User: How can an antibody grip a site where hydrophobic side chains on helices sit beside charged groups and exposed backbone? The target is a nucleotidyltransferase domain-containing protein from Bacteroidota.

Target sequence: MLHDYVDICRELVLSTIDSNRYAVFLFGSRARGNHFPHSDIDIGLWGNEEMDARTMLDLEEALENSMIPYKVDLVDFKRTDESFRKVALENIVIWNSPPAFHWPLTTTTVH

Starting antibody Fv: VH: EVQLVESGGGLVQPGGSLRLSCAASGYTITDSNIHWVRQAPGKGLEWVARVNARTGTTSYNQKFKGRFTLSVDNSKNTAYLQMNSLRAEDTAVYYCARGSLEWWGQGTLVTVSS VL: DIQMTQSPSSLSASVGDRVTITCRSSQSFLSPVSILFLHWYQQKPGKAPKLLIYTVSKLASGVPSRFSGSGSGTDFTLTISSLQPEDFATYFCSQTKTLPFTFGQGTKVEIK

Structure prediction before any mutation:
């Protein structure tokens, strides 16, 4: 049940965003593996430009209409500062990495 | 442990008003949406409205345009359905449900009759 | 609005029978993610609906494995492989792809 919801989230996000332009990754407690069953699902979106507002609204609507019972936090990493990024990127699960996207050297992937 | 308990149903005359309550326990209503769904006697299910209690954003089935208003009181962990200008065809059991309808209350009967 | 049409409206069956219920949507669920929005509910007399199957084929918590779902596009199927006494109920499909959420008219499964 809980694992299925993260899979639903991944399917919705990857079907909505432009995978050629944006890295997509799971971060936070669910990526670290130390989450409570009802913990938020934290999703990073990172490209050269801020996410298009229409795309964010469409994705939020799809997530809201899905059977995911937990809050899904969509974080546009273009809008985040370096201190946030350093902590967030310590444990991530990459769902999409565009060919031209460069991960910071301090990024640690899990799974 | 999750429970949704509807109340406020009863007999009302056409043109009247009624306020239904959906009291949630076992979770916080700001963590998952609340919906209202109704079922006329012997009939199918009809979606009425949804509220996101965190943002206050509401969505309504256009069939009920302007007659029904959904609201929340987060301090009481409760959602409300205000129903106005009631008609005989509004007679139904009214359920509240969580998320995208994965968990339901037991319903409250509204009867609109003279 | 997306219309959901179930067949049959009712059926009579015996314990142990295989039961198949179909649901057809007025709009196609062709995208792989569109199947994430098709669900099945069970409702017993005097009770609220209970989630049975979500995303076409996944069993809700506590639902026995004799229940299964399948389908794509506009055509979806709920199957009960060996009907048990507790399965006599009304079954609804639903879509949550777009508001308003809509339901099939229901299929009543009765004791023969």
């Amino acid at each position: 049940m809980l694992h299925d919801y993260v899979d639903i989230c991944r399917e919705l996000v990857l079907s909505t965003i432009d995978s050629n332009r944006y890295a997509v990754f799971l971060f936070g407690s669910r990526a670290r593996g130390n989450h409570f069953p009802h913990s938020d699902i934290d999703i990073g979106l990172w490209g050269n430009e801020e996410m298009d507002a229409r795309t964010m609204l469409d994705l939020e609507e799809a997530l809201e209409n899905s059977m995911i019972p937990y809050k899904v936090d969509l974080v546009d990493f273009k809008r985040t500062d370096e201190s946030f990024r350093k902590v967030a990127l310590e444990n991530i699960v990459i769902w999409n990495s565009p060919p031209a996207f460069h991960w910071p050297l301090t990024t640690t992937t899990v799974h | 442990e999750v429970q949704l308990v509807e109340s406020g149903g009863g007999l009302v005359q056409p043109g009247g008003s009624l306020r239904l309550s959906c009291a949630a326990s076992g979770y916080t209503i700001t963590d998952s949406n609340i919906h209202w769904v109704r079922q006329a006697p012997g009939k199918g299910l009809e979606w009425v409205a949804r509220v996101n209690a965190r943002t206050g954003t509401t969505s309504y089935n256009q069939k009920f345009k302007g007659r029904f208003t959904l609201s929340v009181d987060n301090s009481k962990n409760t959602a409300y359905l205000q129903m106005n200008s009631l008609r005989a065809e509004d007679t139904a059991v009214y359920y509240c449900a969580r998320g995208s309808l994965e968990w339901w209350g037991q319903g409250t009967l509204v009867t609109v009759s003279s | 609005d997306i219309q959901m049409t179930q067949s049959p409206s009712s059926l009579s069956a015996s314990v142990g029978d295989r039961v198949t219920i179909t649901c057809r949507s007025s709009q196609s669920f062709l995208s792989p993610v569109s199947i994430l929005f098709l669900h099945w509910y069970q409702q017993k007399p005097g009770k609220a609906p209970k989630l049975l199957i979500y995303t076409v084929s996944k069993l809700a918590s506590g639902v026995p494995s004799r229940f299964s779902g399948s389908g794509s596009g506009t055509d979806f199927t709920l199957t009960i492989s060996s009907l048990q006494p507790e399965d006599f109920a009304t079954y609804f499909c639903s879509q949550t792809k777009t508001l308003p959420f809509t339901f099939g008219q229901g299929t009543k499964v009765e004791i023969k």

Model: It has to cover the nonpolar surface while giving buried polar groups partners. Here the light chain covers target I8, L12 and M67, the heavy chain meets target E64, and both reach target N65. Numbering is sequential along each chain. All structures and binding outcomes are computational estimates, and none has been measured.

User: With the starting design as the baseline, what does light-chain F37I do?

Model: The phenylalanine lies against target L12, A62, N65 and S66. The mutant comes out far behind in the prediction. Isoleucine holds no steady contact, and the salt bridge from heavy-chain R50 to target E64 disappears. A shorter, branched side chain probably cannot span this patch.

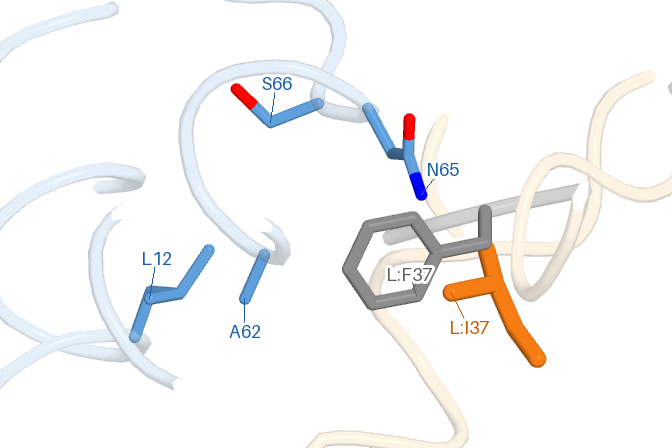
Light-chain F37I, with the old side chain gray, the new one orange, and target L12, A62, N65 and S66 blue. In every panel, a dashed line is a polar contact in that particular model; some don't hold up in repeat predictions, and the text doesn't count them.

User: What about heavy-chain N33R?

Model: The asparagine hydrogen-bonds to target E64. Computed binding goes down. Arginine forms a salt bridge with E64 and bonds to the backbone of target E64 and I68, but heavy-chain R50 loses its own bridge. The arginines may compete for one carboxylate.

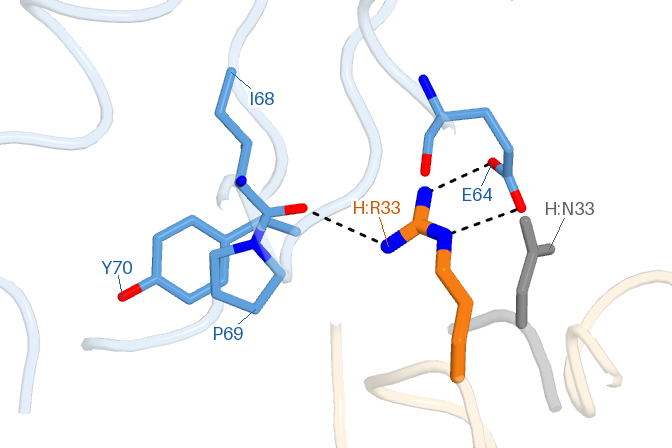
Heavy-chain N33R beside target E64, I68, P69 and Y70.

User: And heavy-chain R50F?

Model: This arginine pairs with target E64 and hydrogen-bonds to target N65. The mutation is predicted to be strongly deleterious. The antibody can no longer be placed reliably, plausibly because phenylalanine offers neither charge nor hydrogen bonds.

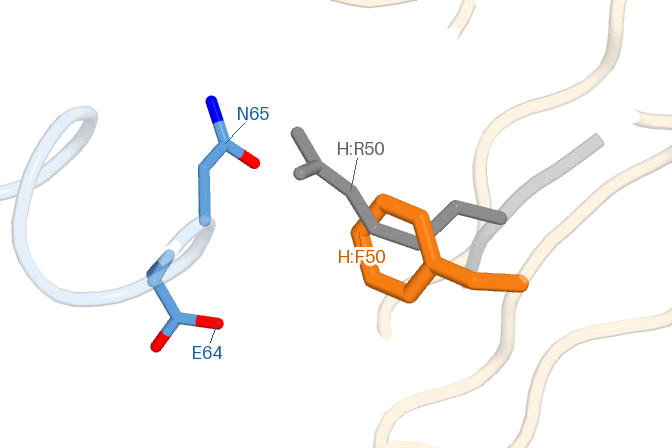
Heavy-chain R50F with target E64 and N65.

User: How does light-chain F37M fare?

Model: It replaces the ring spanning target L12, A62, N65 and S66, and comes out behind in the prediction. Methionine keeps only A62 and N65. Its flexible chain seems to fill the ring's space better than isoleucine does, though incompletely.

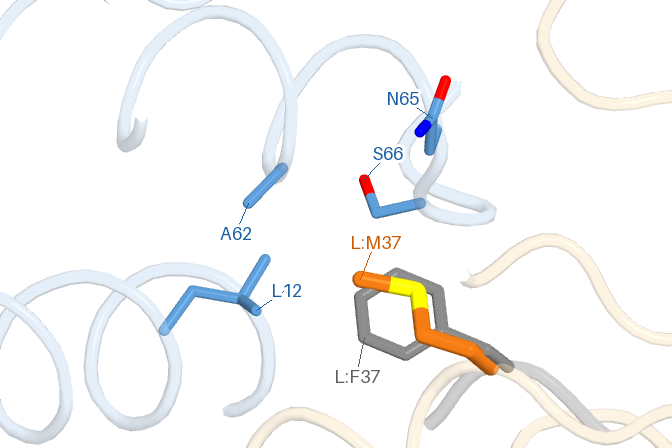
Light-chain F37M among target L12, A62, N65 and S66.

User: What happens with light-chain L36P?

Model: The leucine rests on target I8 and L12. Computed binding drops sharply, and no dependable arrangement of the complex emerges. Proline likely removes hydrophobic cover and may distort CDR-L1.

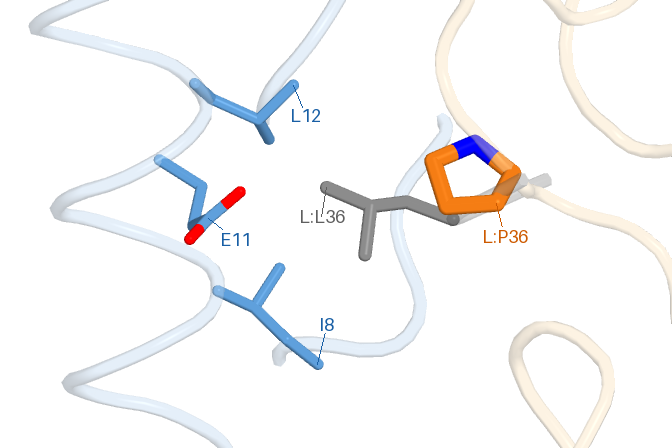
Light-chain L36P laid onto the baseline's pose, near target I8, E11 and L12.

User: And heavy-chain R50H?

Model: The arginine engages target E64 and N65, and this mutant falls far behind in the prediction. Its placement on the target is uncertain. Histidine is shorter and mostly uncharged, so, like phenylalanine, it probably cannot replace the salt bridge.

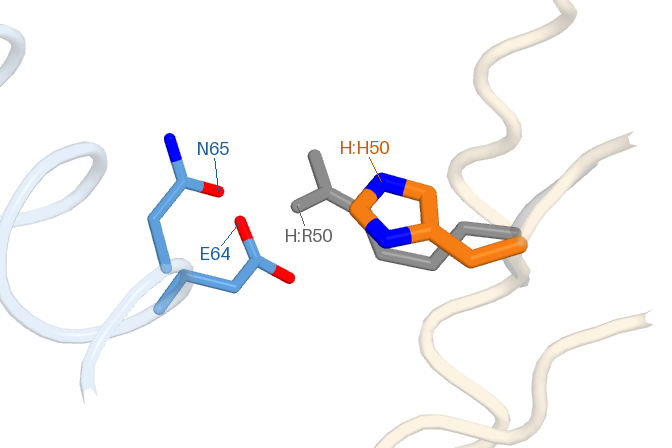
Heavy-chain R50H overlaid on the baseline's pose, with target E64 and N65.

User: What does light-chain F101N do?

Model: The ring sits against target N65. The change is predicted to be highly deleterious, leaving no trustworthy binding geometry. Although N65 is polar, it may need a broad surface to rest on.

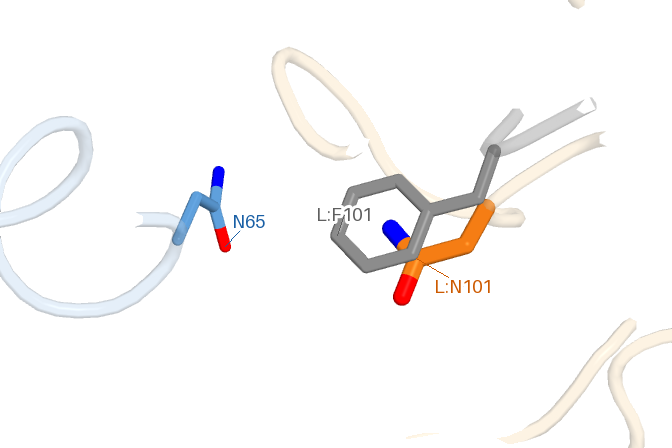
Light-chain F101N next to target N65.

User: How about light-chain T96Q?

Model: Threonine hydrogen-bonds to the backbone of target N65. Computed binding goes down. Glutamine only grazes N65, while heavy-chain R50 and S100 lose their hold on target E64. The longer side chain may crowd this junction between the chains.

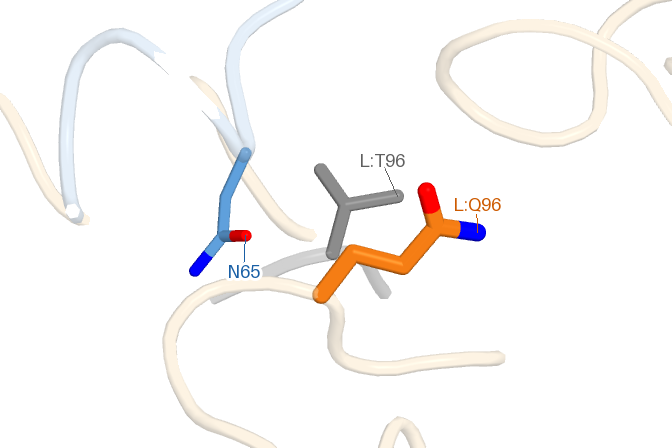
Light-chain T96Q beside target N65.

User: And light-chain F101Y?

Model: This alters the ring lying against target N65, and is predicted to be neutral, so the baseline stays. Tyrosine keeps that contact and adds a hydrogen bond to N65. Set beside the asparagine mutant, this suggests that the ring matters more than a polar group.

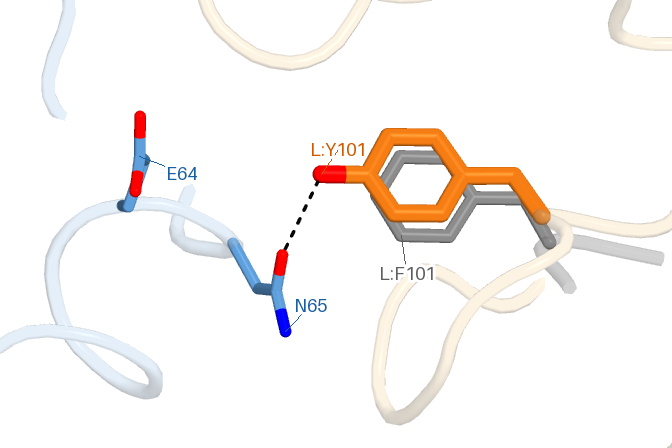
Light-chain F101Y with target E64 and N65.

User: What of light-chain Y54K?

Model: This framework tyrosine touches target M67 and hydrogen-bonds to target D4. The mutant lands far behind in the prediction, with no well-defined docking. Lysine could in principle pair with D4, but is probably a poor substitute for a ring against methionine.

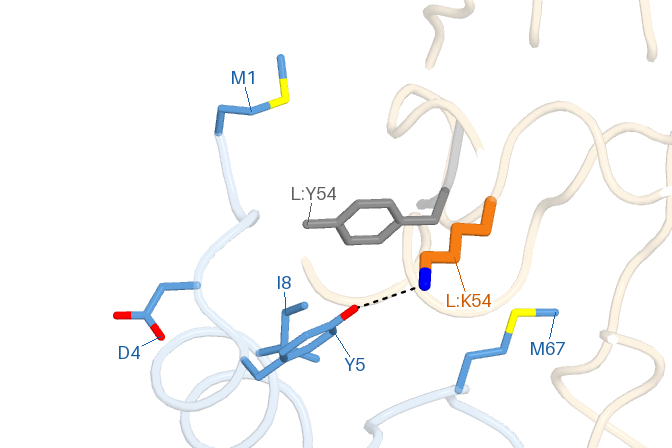
Light-chain Y54K near target D4, Y5, I8 and M67.

User: What about light-chain F37S?

Model: The original ring contacts target L12, A62, N65 and S66. Computed binding falls steeply. Serine makes no lasting contact and, as with isoleucine, heavy-chain R50 loses its bridge to target E64. The ring may help seat the neighbouring interface too.

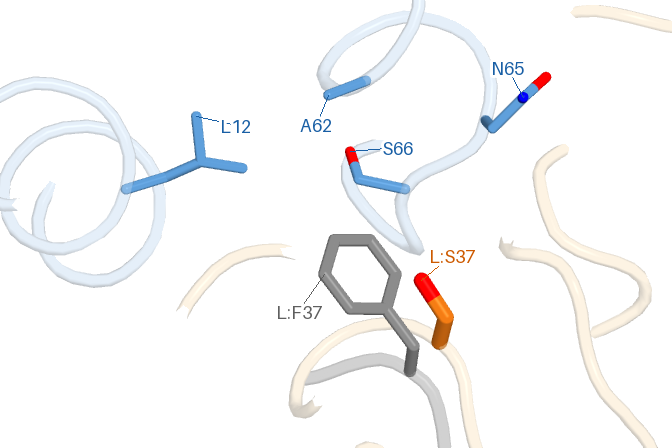
Light-chain F37S among target L12, A62, N65 and S66.

User: How does heavy-chain S32L fare?

Model: Serine only brushes target P69. The mutant comes out ahead in the prediction and becomes the baseline. Leucine settles against P69, and covering that nonpolar ring is the likely benefit. Elsewhere, heavy-chain S100 fits closer to target N65, heavy-chain R54 leaves target K71, and light-chain Y54 trades its bond to target D4 for contact with target Y5.

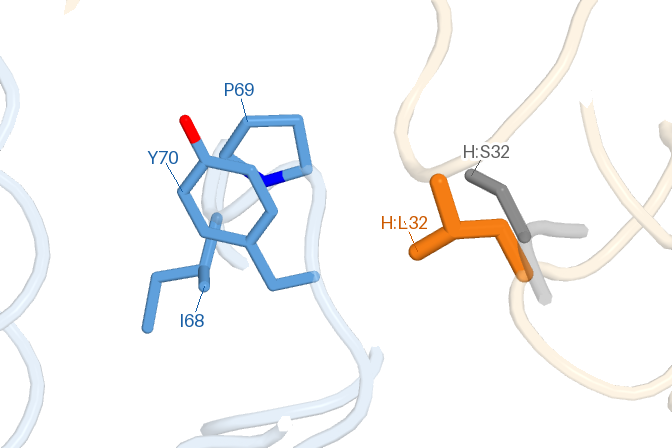
Heavy-chain S32L beside target I68, P69 and Y70.

User: And heavy-chain L101Y on that baseline?

Model: The leucine scarcely reaches target M67. The mutation is predicted to be deleterious. Tyrosine makes fuller contact with M67, but neighbouring heavy-chain S100 loses its bonds to the backbone of target E64 and N65. The added bulk may shift CDR-H3.

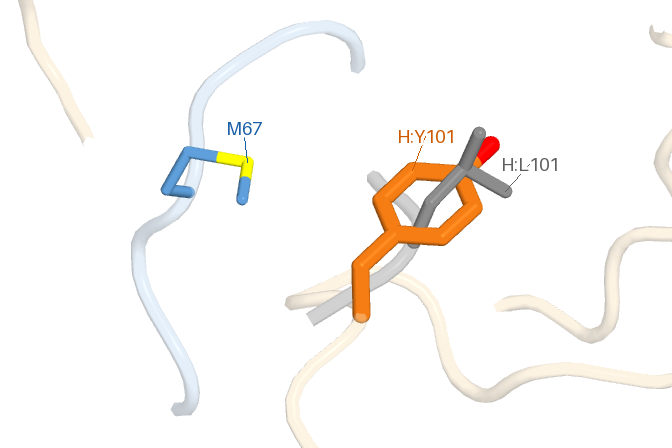
Heavy-chain L101Y next to target M67.

User: What does heavy-chain N33H do?

Model: The asparagine touches target E64 and hydrogen-bonds to it. Computed binding goes down markedly. Histidine keeps both interactions, while heavy-chain N52 loses its bond to E64. As with arginine, a larger residue may disturb the glutamate's other partners, though the contacts hardly explain so large a drop.

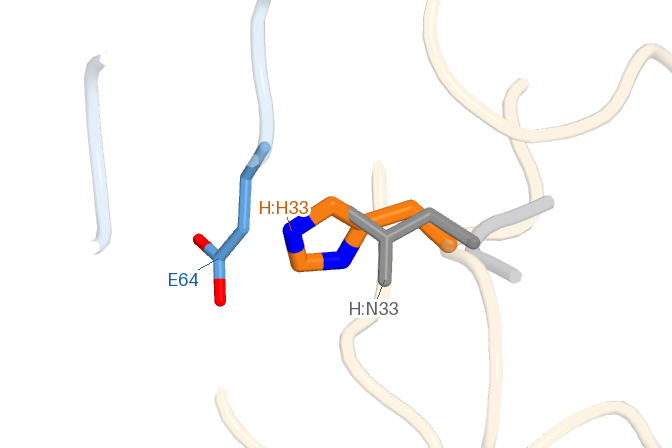
Heavy-chain N33H with target E64.

User: How about heavy-chain S100A?

Model: Serine bonds to the backbone of target E64, N65 and S66, and leans on N65. The mutation is predicted to be beneficial and joins heavy-chain S32L in the baseline. Alanine gives up those bonds and nestles against target N65, S66 and M67, while the backbone of light-chain T96 gains a bond to N65. Perhaps the hydroxyl's bonds do not repay the cost of stripping away its water.

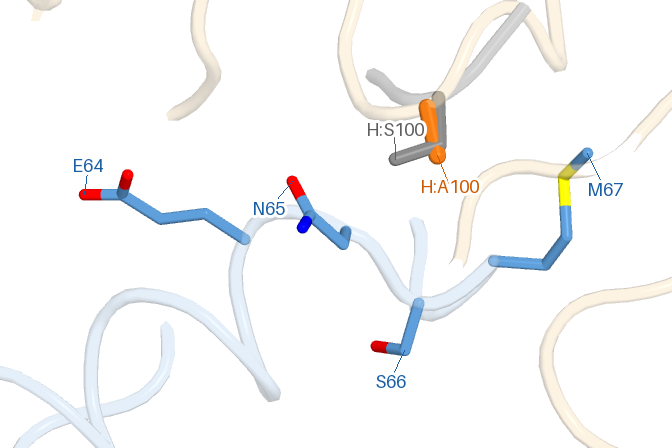
Heavy-chain S100A among target E64, N65, S66 and M67.

User: And heavy-chain L32F?

Model: Leucine covers target P69. This mutant comes out far behind in the prediction. Phenylalanine reaches target Y70 as well as P69, but heavy-chain R50 loses its bridge to target E64, heavy-chain D31 leaves target K71, and light-chain T96 loses its new bond. The ring may be too bulky to fit without displacing them.

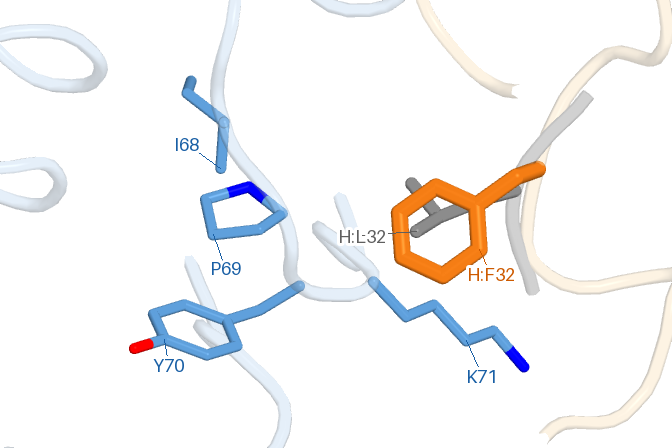
Heavy-chain L32F near target I68, P69, Y70 and K71.

User: What happens with heavy-chain G99K?

Model: Glycine makes only glancing contact with target E64. Computed binding is essentially unchanged, so the baseline stays. Lysine lies along E64 and hydrogen-bonds to target S66 and the backbone of target L63, S66 and I68. The cost of burying a flexible, charged side chain may cancel those gains.

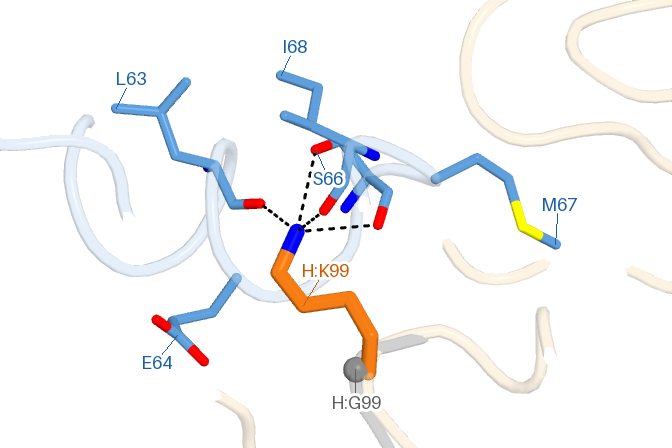
Heavy-chain G99K with target L63, E64, S66, M67 and I68.

User: Which design is best overall?

Model: The one carrying heavy-chain S32L and S100A. It comes out ahead of the start in the prediction, with moderate confidence in its modelled interface.

Final sequence: VH: EVQLVESGGGLVQPGGSLRLSCAASGYTITDLNIHWVRQAPGKGLEWVARVNARTGTTSYNQKFKGRFTLSVDNSKNTAYLQMNSLRAEDTAVYYCARGALEWWGQGTLVTVSS VL: DIQMTQSPSSLSASVGDRVTITCRSSQSFLSPVSILFLHWYQQKPGKAPKLLIYTVSKLASGVPSRFSGSGSGTDFTLTISSLQPEDFATYFCSQTKTLPFTFGQGTKVEIK

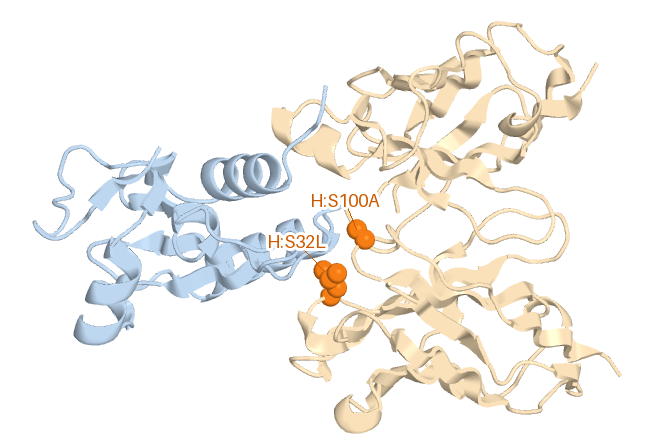
The final complex, with the target pale blue, the binder pale orange and the side chains that differ from the start as orange spheres.

User: So what does this target want from a binder?

Model: The predictions favor a polar network around target E64 and N65, flanked by hydrophobic cover. The network calls for a long cation at heavy-chain R50 and compact polar residues at heavy-chain N33 and light-chain T96. The cover comes from light-chain L36 and the rings of light-chain F37, Y54 and F101, with tyrosine tolerated at the last. They also favor a medium-sized aliphatic residue at heavy-chain position 32, against target P69, and a small nonpolar one at heavy-chain position 100.

They disfavor removing those rings, putting proline at light-chain position 36, or exceeding the final design's bulk at heavy-chain positions 32, 33 and 101 or light-chain position 96. Extra contacts do not by themselves raise computed binding, especially when they displace the existing partners of target E64.